# A minibinder against a GlcG/HbpS family protein, step by step

The starting design was a 63-residue minibinder with three helices, modelled against a GlcG/HbpS family heme-binding protein from Pseudomonadota.

Target sequence: MTYALDSSIAQKLIVCATGMAASEYARPICVAICDDNGFLVAFLREPKSPIRSIAIAQSKAYTAARMSVETAAFHERLLQERLQLGDFCDECLTSLPGGAPVHHHDGRVIGAIGVSGLTADQDQTIATGVSREWSRKIVG

Starting design: DDDAYGSIFVIDPDASAEDLYQRFRDYLLAALAPDDDAGDLEEDADPHVDFFRRLQRFRFADA

This is the structural model for those sequences.
Amino acid sequence: MTYALDSSIAQKLIVCATGMAASEYARPICVAICDDNGFLVAFLREPKSPIRSIAIAQSKAYTAARMSVETAAFHERLLQERLQLGDFCDECLTSLPGGAPVHHHDGRVIGAIGVSGLTADQDQTIATGVSREWSRKIVG
Amino acid sequence: DDDAYGSIFVIDPDASAEDLYQRFRDYLLAALAPDDDAGDLEEDADPHVDFFRRLQRFRFADA
Repeated sequence: MTYALDSSIAQKLIVCATGMAASEYARPICVAICDDNGFLVAFLREPKSPIRSIAIAQSKAYTAARMSVETAAFHERLLQERLQLGDFCDECLTSLPGGAPVHHHDGRVIGAIGVSGLTADQDQTIATGVSREWSRKIVG
Repeated sequence: DDDAYGSIFVIDPDASAEDLYQRFRDYLLAALAPDDDAGDLEEDADPHVDFFRRLQRFRFADA
């Protein structure tokens, strides 16, 4: 049975992400939360975040959900296997770091988060951190 | 406790694709900083709003 990520959870994930970005980097971001099919559940554009981050954050969440991996790991896979994004026949995918799957307490992927607006490494740090904080709360 | 409640766009799962497109576009326009160029979000040509439409395409596609 697939358990979709609801809007209440999605909003909590967004608040967590903005808190991390504000405390560590003090720069505005876009955050996208999608379900396990990659369909958007919630989205935030902080004022003055780059306009390009609107699409990028969504694509990162989509990719993390559809590939069930952090987009940083997907990026490394493309390099290691000498693949291109087009090989996957899905124009919505990105290899940009900053996406992470979100897990149910039983380990299943229930959705994903995408973060954009900082450096790729910083975006990934936030996305991974939010996912880990959520898992910590449900494991406890 | 601040204005975070009014700044998050939440997808209505029962809305049509066109309704979600218009609501998301309205949200992005409302979220622009005062000195952002709102003209970048032209109705039919904005690639960022069009990208949202592509991501939702399979959700609303009837086979």

All structures and binding effects described here were computed, not measured.

The loop after the binder's first helix ran along a target strand, where binder Phe9 and Ile11 formed backbone hydrogen bonds with target Phe43 and Val41, respectively. From helix 2, binder Phe24 and Tyr27 rested on target Phe43, and Tyr27 also hydrogen-bonded to the backbone of target Arg45. Helix 3 stretched across the site, from binder His48 against target Ile51 and Ile54 to binder Phe58 and Arg59 against target Phe39.

Each step made substitutions in the template, meaning the best binder design so far, and was compared with it.

## 1. R54Y/L55Y/Q56Y

R54Y/L55Y/Q56Y scored about level with the template and was not kept. Binder Arg54 had formed a salt bridge with target Glu91, and binder Leu55 had lain against target Tyr62 and Cys92. None of the tyrosines found a lasting partner, and the contacts did not explain why these losses cost so little.

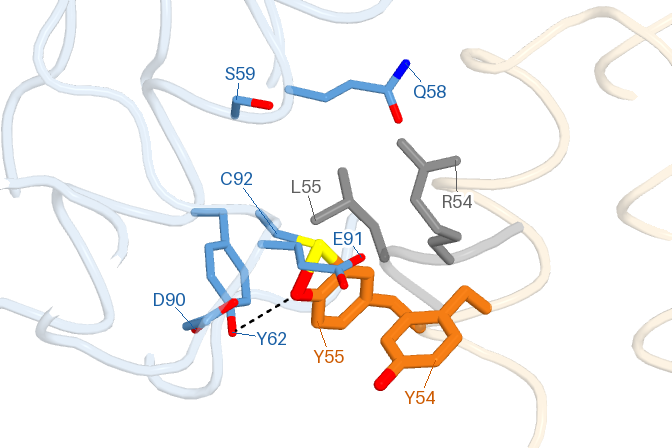
Binder substitutions L55Y and R54Y near target Tyr62, Glu91 and Cys92, with old side chains gray, new ones orange and target residues blue. In every panel, a dashed line is a polar contact in that particular model; a bond that most other predictions lack is treated as absent in the text.

## 2. A4V/S7R/L41I

A4V/S7R/L41I was predicted to strengthen binding and became the template. Binder Val4 reached target Val15 and binder Ile41 met target Ile51, where their predecessors had made no stable contact. Binder Arg7, like the serine, only grazed the surface. Added hydrophobic packing was a plausible cause, though no substitution was tested alone.

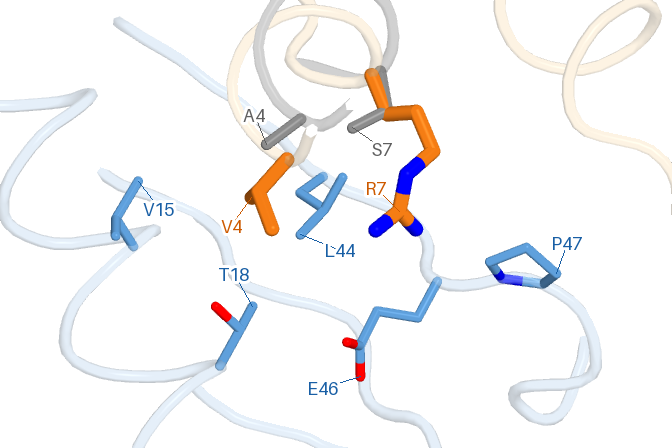
A4V and S7R beside target Val15, Thr18, Leu44 and Pro47.

## 3. P34E/A38I

P34E/A38I scored above the template and was carried forward. Unlike the proline, binder Glu34 leaned on target Pro47, while position 38 stayed out of regular contact. Binder Asp35 gained a salt bridge to target Arg45 and a hydrogen bond to the backbone of target Lys48, suggesting that the pair helped seat the loop after helix 2.

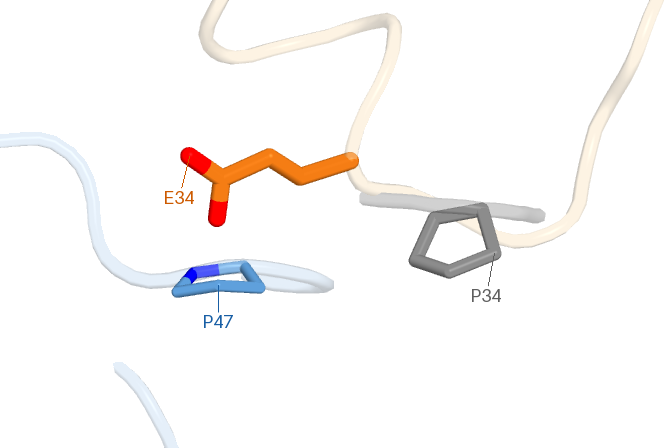
P34E beside target Pro47, with the old binder overlaid on the new pose.

## 4. V4L/Y27F/D35I

V4L/Y27F/D35I gave a much poorer predicted binder and was discarded. Binder Leu4 extended its packing to target Thr18 and Leu44. Binder Phe27 still touched target Phe43 but, lacking a hydroxyl, lost the hydrogen bond to target Arg45, and binder Ile35 gave up the aspartate's links to target Arg45 and Lys48. The polar losses probably outweighed the extra packing.

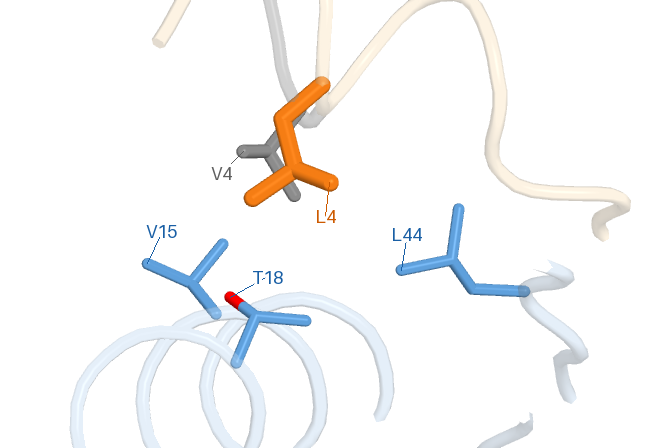
V4L among target Val15, Thr18 and Leu44.

## 5. F24A/F58L/R59A

F24A/F58L/R59A was predicted to weaken binding, so the template stood. Binder Ala24 no longer reached target Phe43. Binder Leu58 and Ala59 both stayed against target Phe39, but the arginine's hydrogen bond to the backbone of target Leu40 disappeared. Any of these smaller side chains could have contributed to the decline.

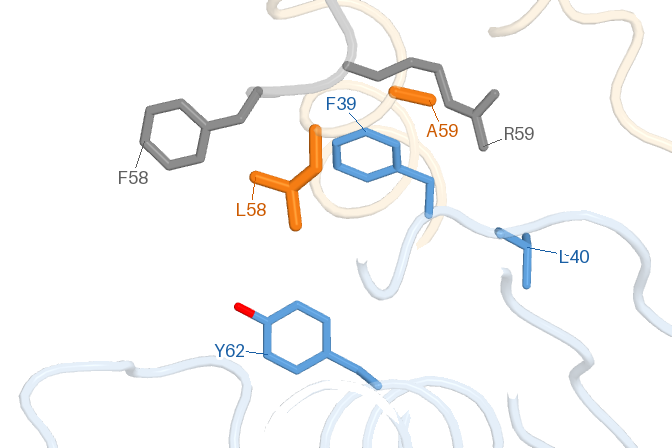
R59A and F58L near target Phe39, Leu40 and Tyr62.

## 6. I11H/R59M

I11H/R59M scored below the template and was dropped. Binder His11 preserved the backbone pairing with target Val41, but traded packing on target Leu40 for Phe39. Binder Met59 touched target Asn37 and Phe39 without the arginine's hydrogen bond to Leu40. A polar ring may have suited this hydrophobic patch less well, although its effect could not be separated from the methionine's.

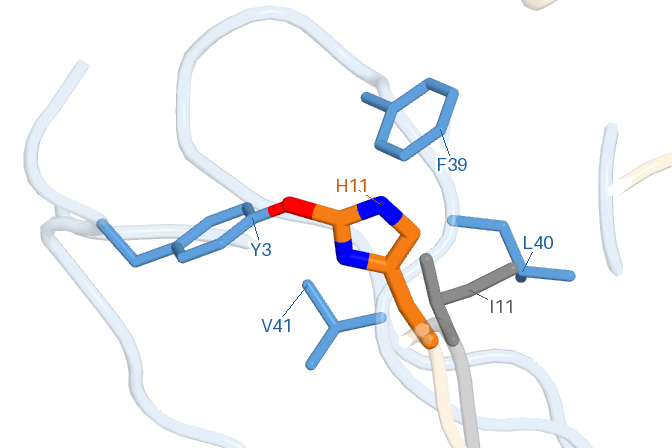
I11H alongside target Phe39, Leu40 and Val41.

## 7. H48D

With H48D alone, the design was predicted to bind worse, and the histidine stayed. Binder His48 had nestled among target Ile51, Arg52, Ile54 and Ala55, hydrogen-bonding to the backbone of that helix. Aspartate held none of these contacts, and the binder shifted on the target. A short, charged side chain apparently could replace neither the ring's packing nor its hydrogen-bond donors.

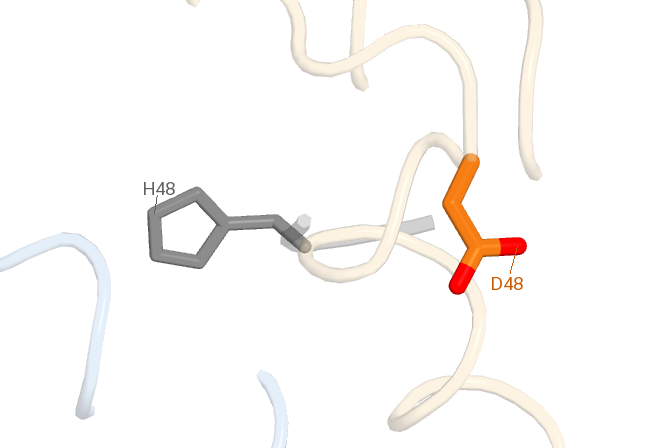
H48D, with the old binder superimposed on the new pose and no target residue near enough to draw.

## 8. R7Q/Y27K/D36N

R7Q/Y27K/D36N scored far below the template and was set aside. Binder Lys27 lost the tyrosine's contacts with target Phe43 and Arg45, while neutral binder Asn36 lost the aspartate's salt bridge to target Lys48. Binder position 7 remained peripheral, making the other two substitutions the likelier causes.

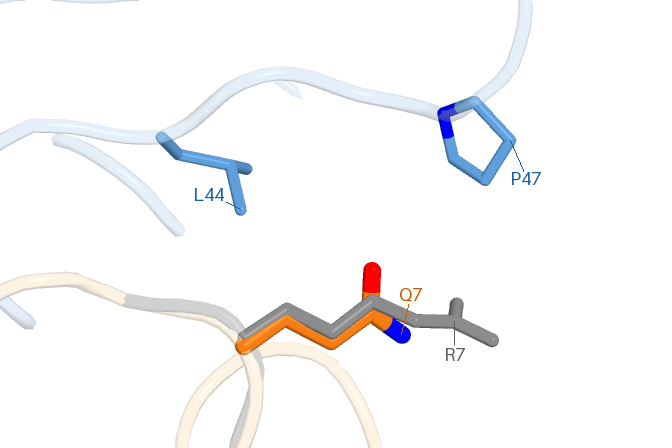
R7Q near target Leu44 and Pro47.

## 9. F9Y/F24V/Y27E

F9Y/F24V/Y27E was predicted to weaken binding greatly and was not adopted. The binder could not be placed reliably, so its new contacts were unknown. All three original rings had rested on target Phe43, and changing them together may have dismantled that aromatic cluster.

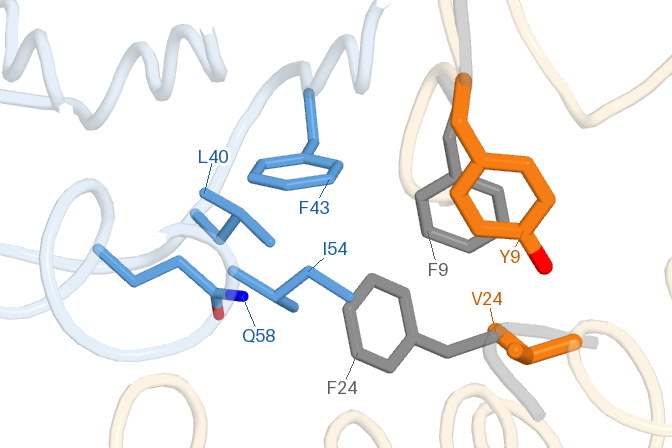
F9Y and F24V with target Leu40, Phe43, Ile54 and Gln58.

## 10. Y27E

Y27E by itself made a far poorer predicted binder, leaving the template unchanged. Binder Glu27 neither covered target Phe43 nor bonded to the backbone of target Arg45. Binder Phe24 also left target Phe43, and helix 1 lost contacts with target Gln11 and Val15. This isolated substitution suggested that the tyrosine, with both a ring and a hydrogen-bond donor, helped position much of the binder.

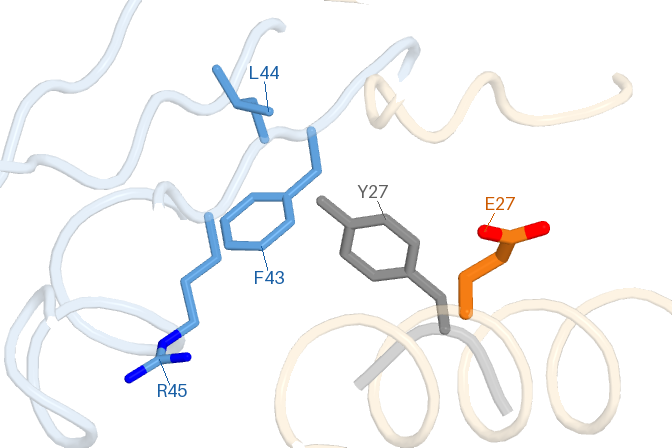
Y27E beside target Phe43, Leu44 and Arg45.

## 11. D44V

D44V was predicted to bind better and became the template. Both the aspartate and the valine at binder position 44 touched target Ile51, and some neighbouring contacts were actually lost. The benefit therefore probably came from chemistry: a carboxylate gives up favorable contact with water when pressed against isoleucine, whereas valine suits a nonpolar surface.

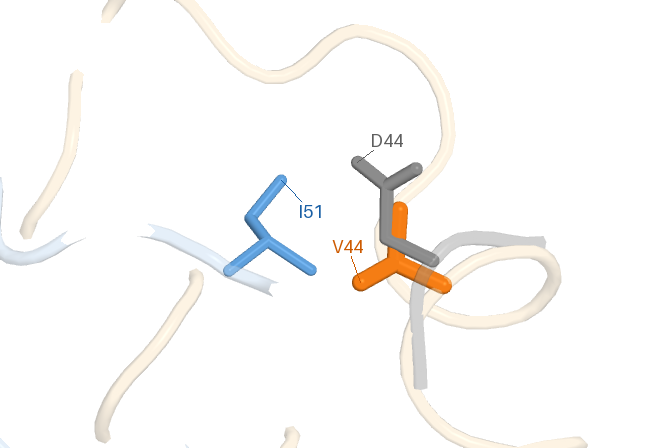
D44V next to target Ile51.

## 12. E34D/D35E

The charge-preserving exchange E34D/D35E scored below the template and was rejected. The shorter binder Asp34 lost target Pro47 and merely brushed Lys48. Binder Glu35 retained the links to target Arg45 and Lys48, but binder Ala31 stopped packing against that arginine. Side-chain length thus seemed to matter here even at constant charge.

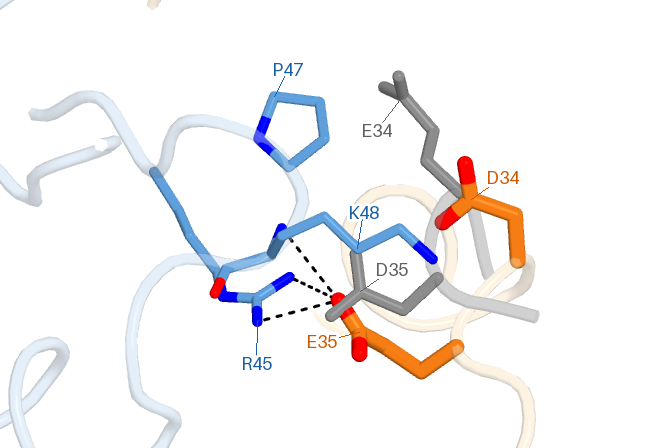
D35E and E34D near target Arg45, Pro47 and Lys48.

## 13. L32W/F51W/F52E

L32W/F51W/F52E was predicted to bind much worse and went no further. Binder position 32 switched from target Arg45 to Ile51. Binder Phe51 had covered target Ala55 and Ser59, and binder Phe52 had met target Leu40, but neither replacement held a contact, and the binder moved. Extra bulk and a charge at a hydrophobic position may together have unseated helix 3.

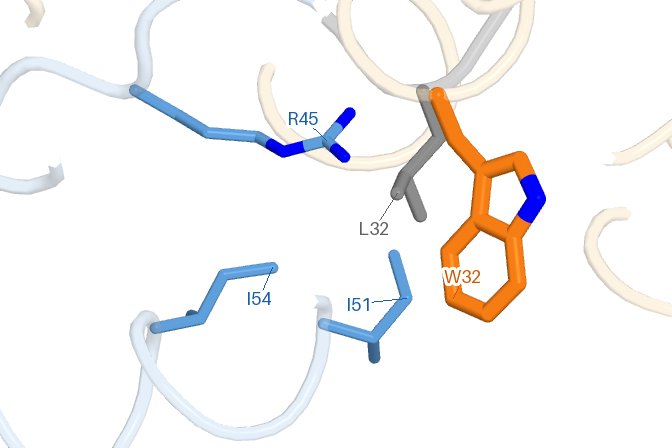
L32W with target Arg45, Ile51 and Ile54.

## 14. I8R/H48G/Q56Y

The template also survived I8R/H48G/Q56Y, which scored far below it. Binder Arg8 stayed on target Ile14 and Leu44 and hydrogen-bonded to Gln11, while binder Tyr56 added packing against target Phe39. Binder Gly48 made a backbone hydrogen bond to target Gln58 but lost the histidine's contacts. That loss echoed step 7, and glycine can destabilize helices, though the other substitutions may have shared the blame.

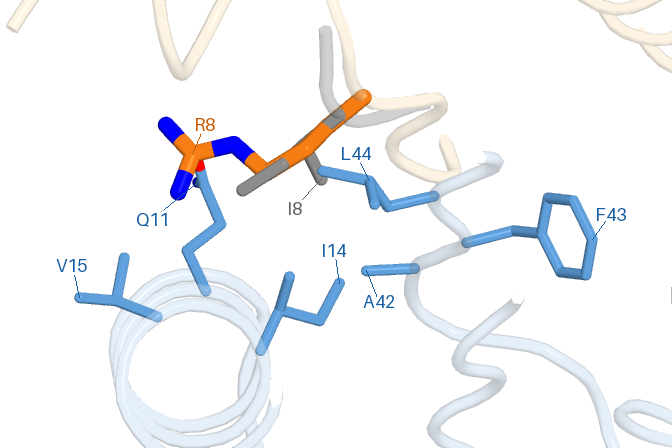
I8R among target Gln11, Ile14, Val15 and Leu44.

## 15. Y5E/V44I

Y5E/V44I left predicted binding essentially unchanged and was not retained. Binder Tyr5 had rested on target Gln11 and Val15, whereas the glutamate only skimmed Val15. Binder Ile44 met target Ile51 as the valine had. Unless opposing effects cancelled, the tyrosine's packing mattered little and either branched hydrophobic residue served at position 44.

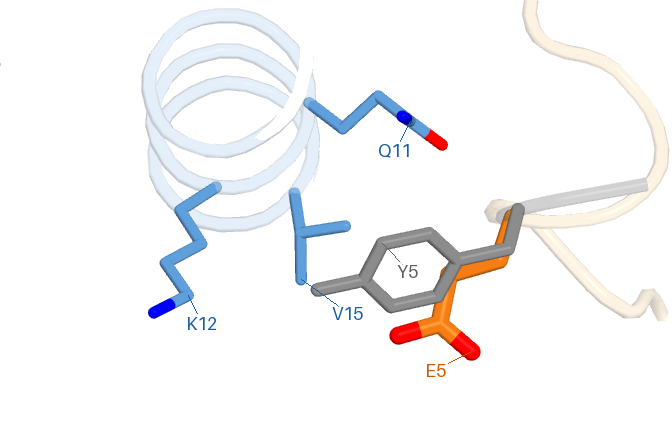
Y5E near target Gln11, Lys12 and Val15.

## 16. G6E/I11V/F58E

G6E/I11V/F58E produced a better predicted binder, which became the template. Binder Glu58 kept the phenylalanine's contact with target Phe39 and added a salt bridge to target Arg66. Binder Val11 preserved the isoleucine's interactions with target Leu40 and Val41, and binder position 6 had no regular partner before or after. The salt bridge offered an explanation, but was never tested separately.

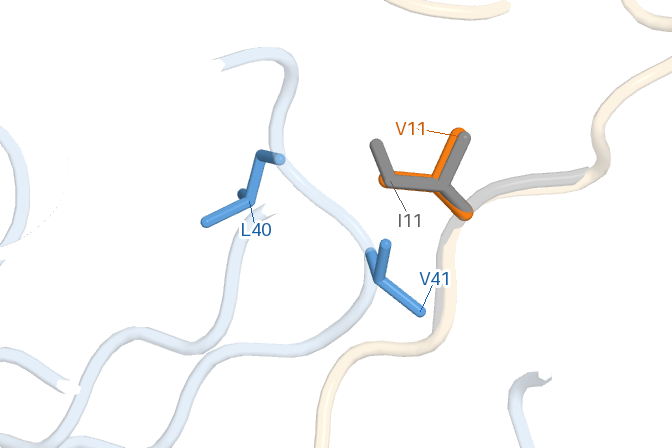
I11V alongside target Leu40 and Val41.

## 17. I8W/L55E/R59W

I8W/L55E/R59W was predicted to weaken binding sharply and was discarded. Binder Trp8 added contact with target Val15 and a hydrogen bond to target Gln11, while binder Val4 and Tyr5 lost their respective packing on those residues. Binder Glu55 stayed against target Gln58, Tyr62 and Cys92, and binder Trp59 against target Phe39. Crowding near helix 1 or partial burial of the new charge could have been responsible.

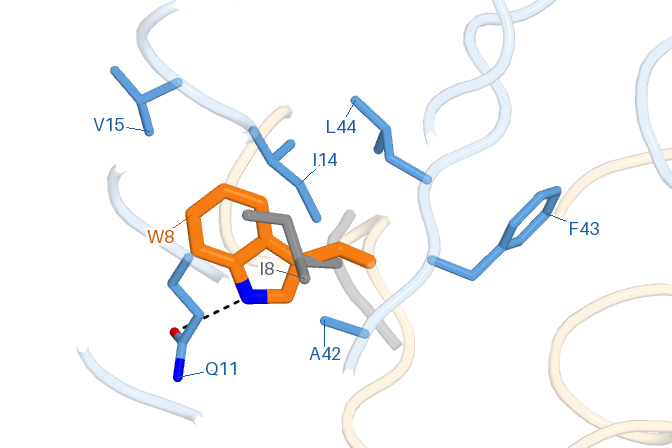
I8W among target Gln11, Ile14, Val15 and Leu44.

## The final design and what the target wants

The best design came from step 16 and scored far above the start. It carried A4V/G6E/S7R/I11V/P34E/A38I/L41I/D44V/F58E.

Final design: DDDVYERIFVVDPDASAEDLYQRFRDYLLAALAEDDDIGDIEEVADPHVDFFRRLQRERFADA

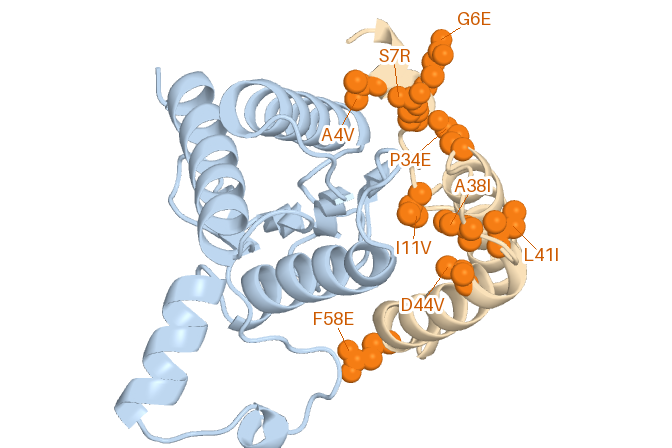
The final complex, with the target pale blue, the binder pale orange and side chains that differ from the start as orange spheres.

The predictions favored a binder that paired its backbone at positions 9 and 11 with the target strand and gathered aromatic rings around target Phe43. Single substitutions gave the clearest preferences: binder Tyr27 to span target Phe43 and the Arg45 backbone, binder His48 to pack and hydrogen-bond along the helix bearing target Ile51, and a branched hydrophobic residue at binder position 44 against that isoleucine.

Combined substitutions gave more tentative support to aliphatic side chains at binder positions 4, 8 and 11, and phenylalanines at 24, 51 and 52. Acidic residues were favored where they had suitable partners, with binder Glu34 on target Pro47, binder Asp35 by target Arg45 and binder Glu58 by target Arg66.

The predictions argued against acidic replacements for binder Tyr27 or His48 and, less certainly, against putting charge or tryptophan into already packed hydrophobic positions such as 8, 51 and 52. Matching each side chain to the chemistry of its patch was a better guide to predicted binding than simply adding contacts.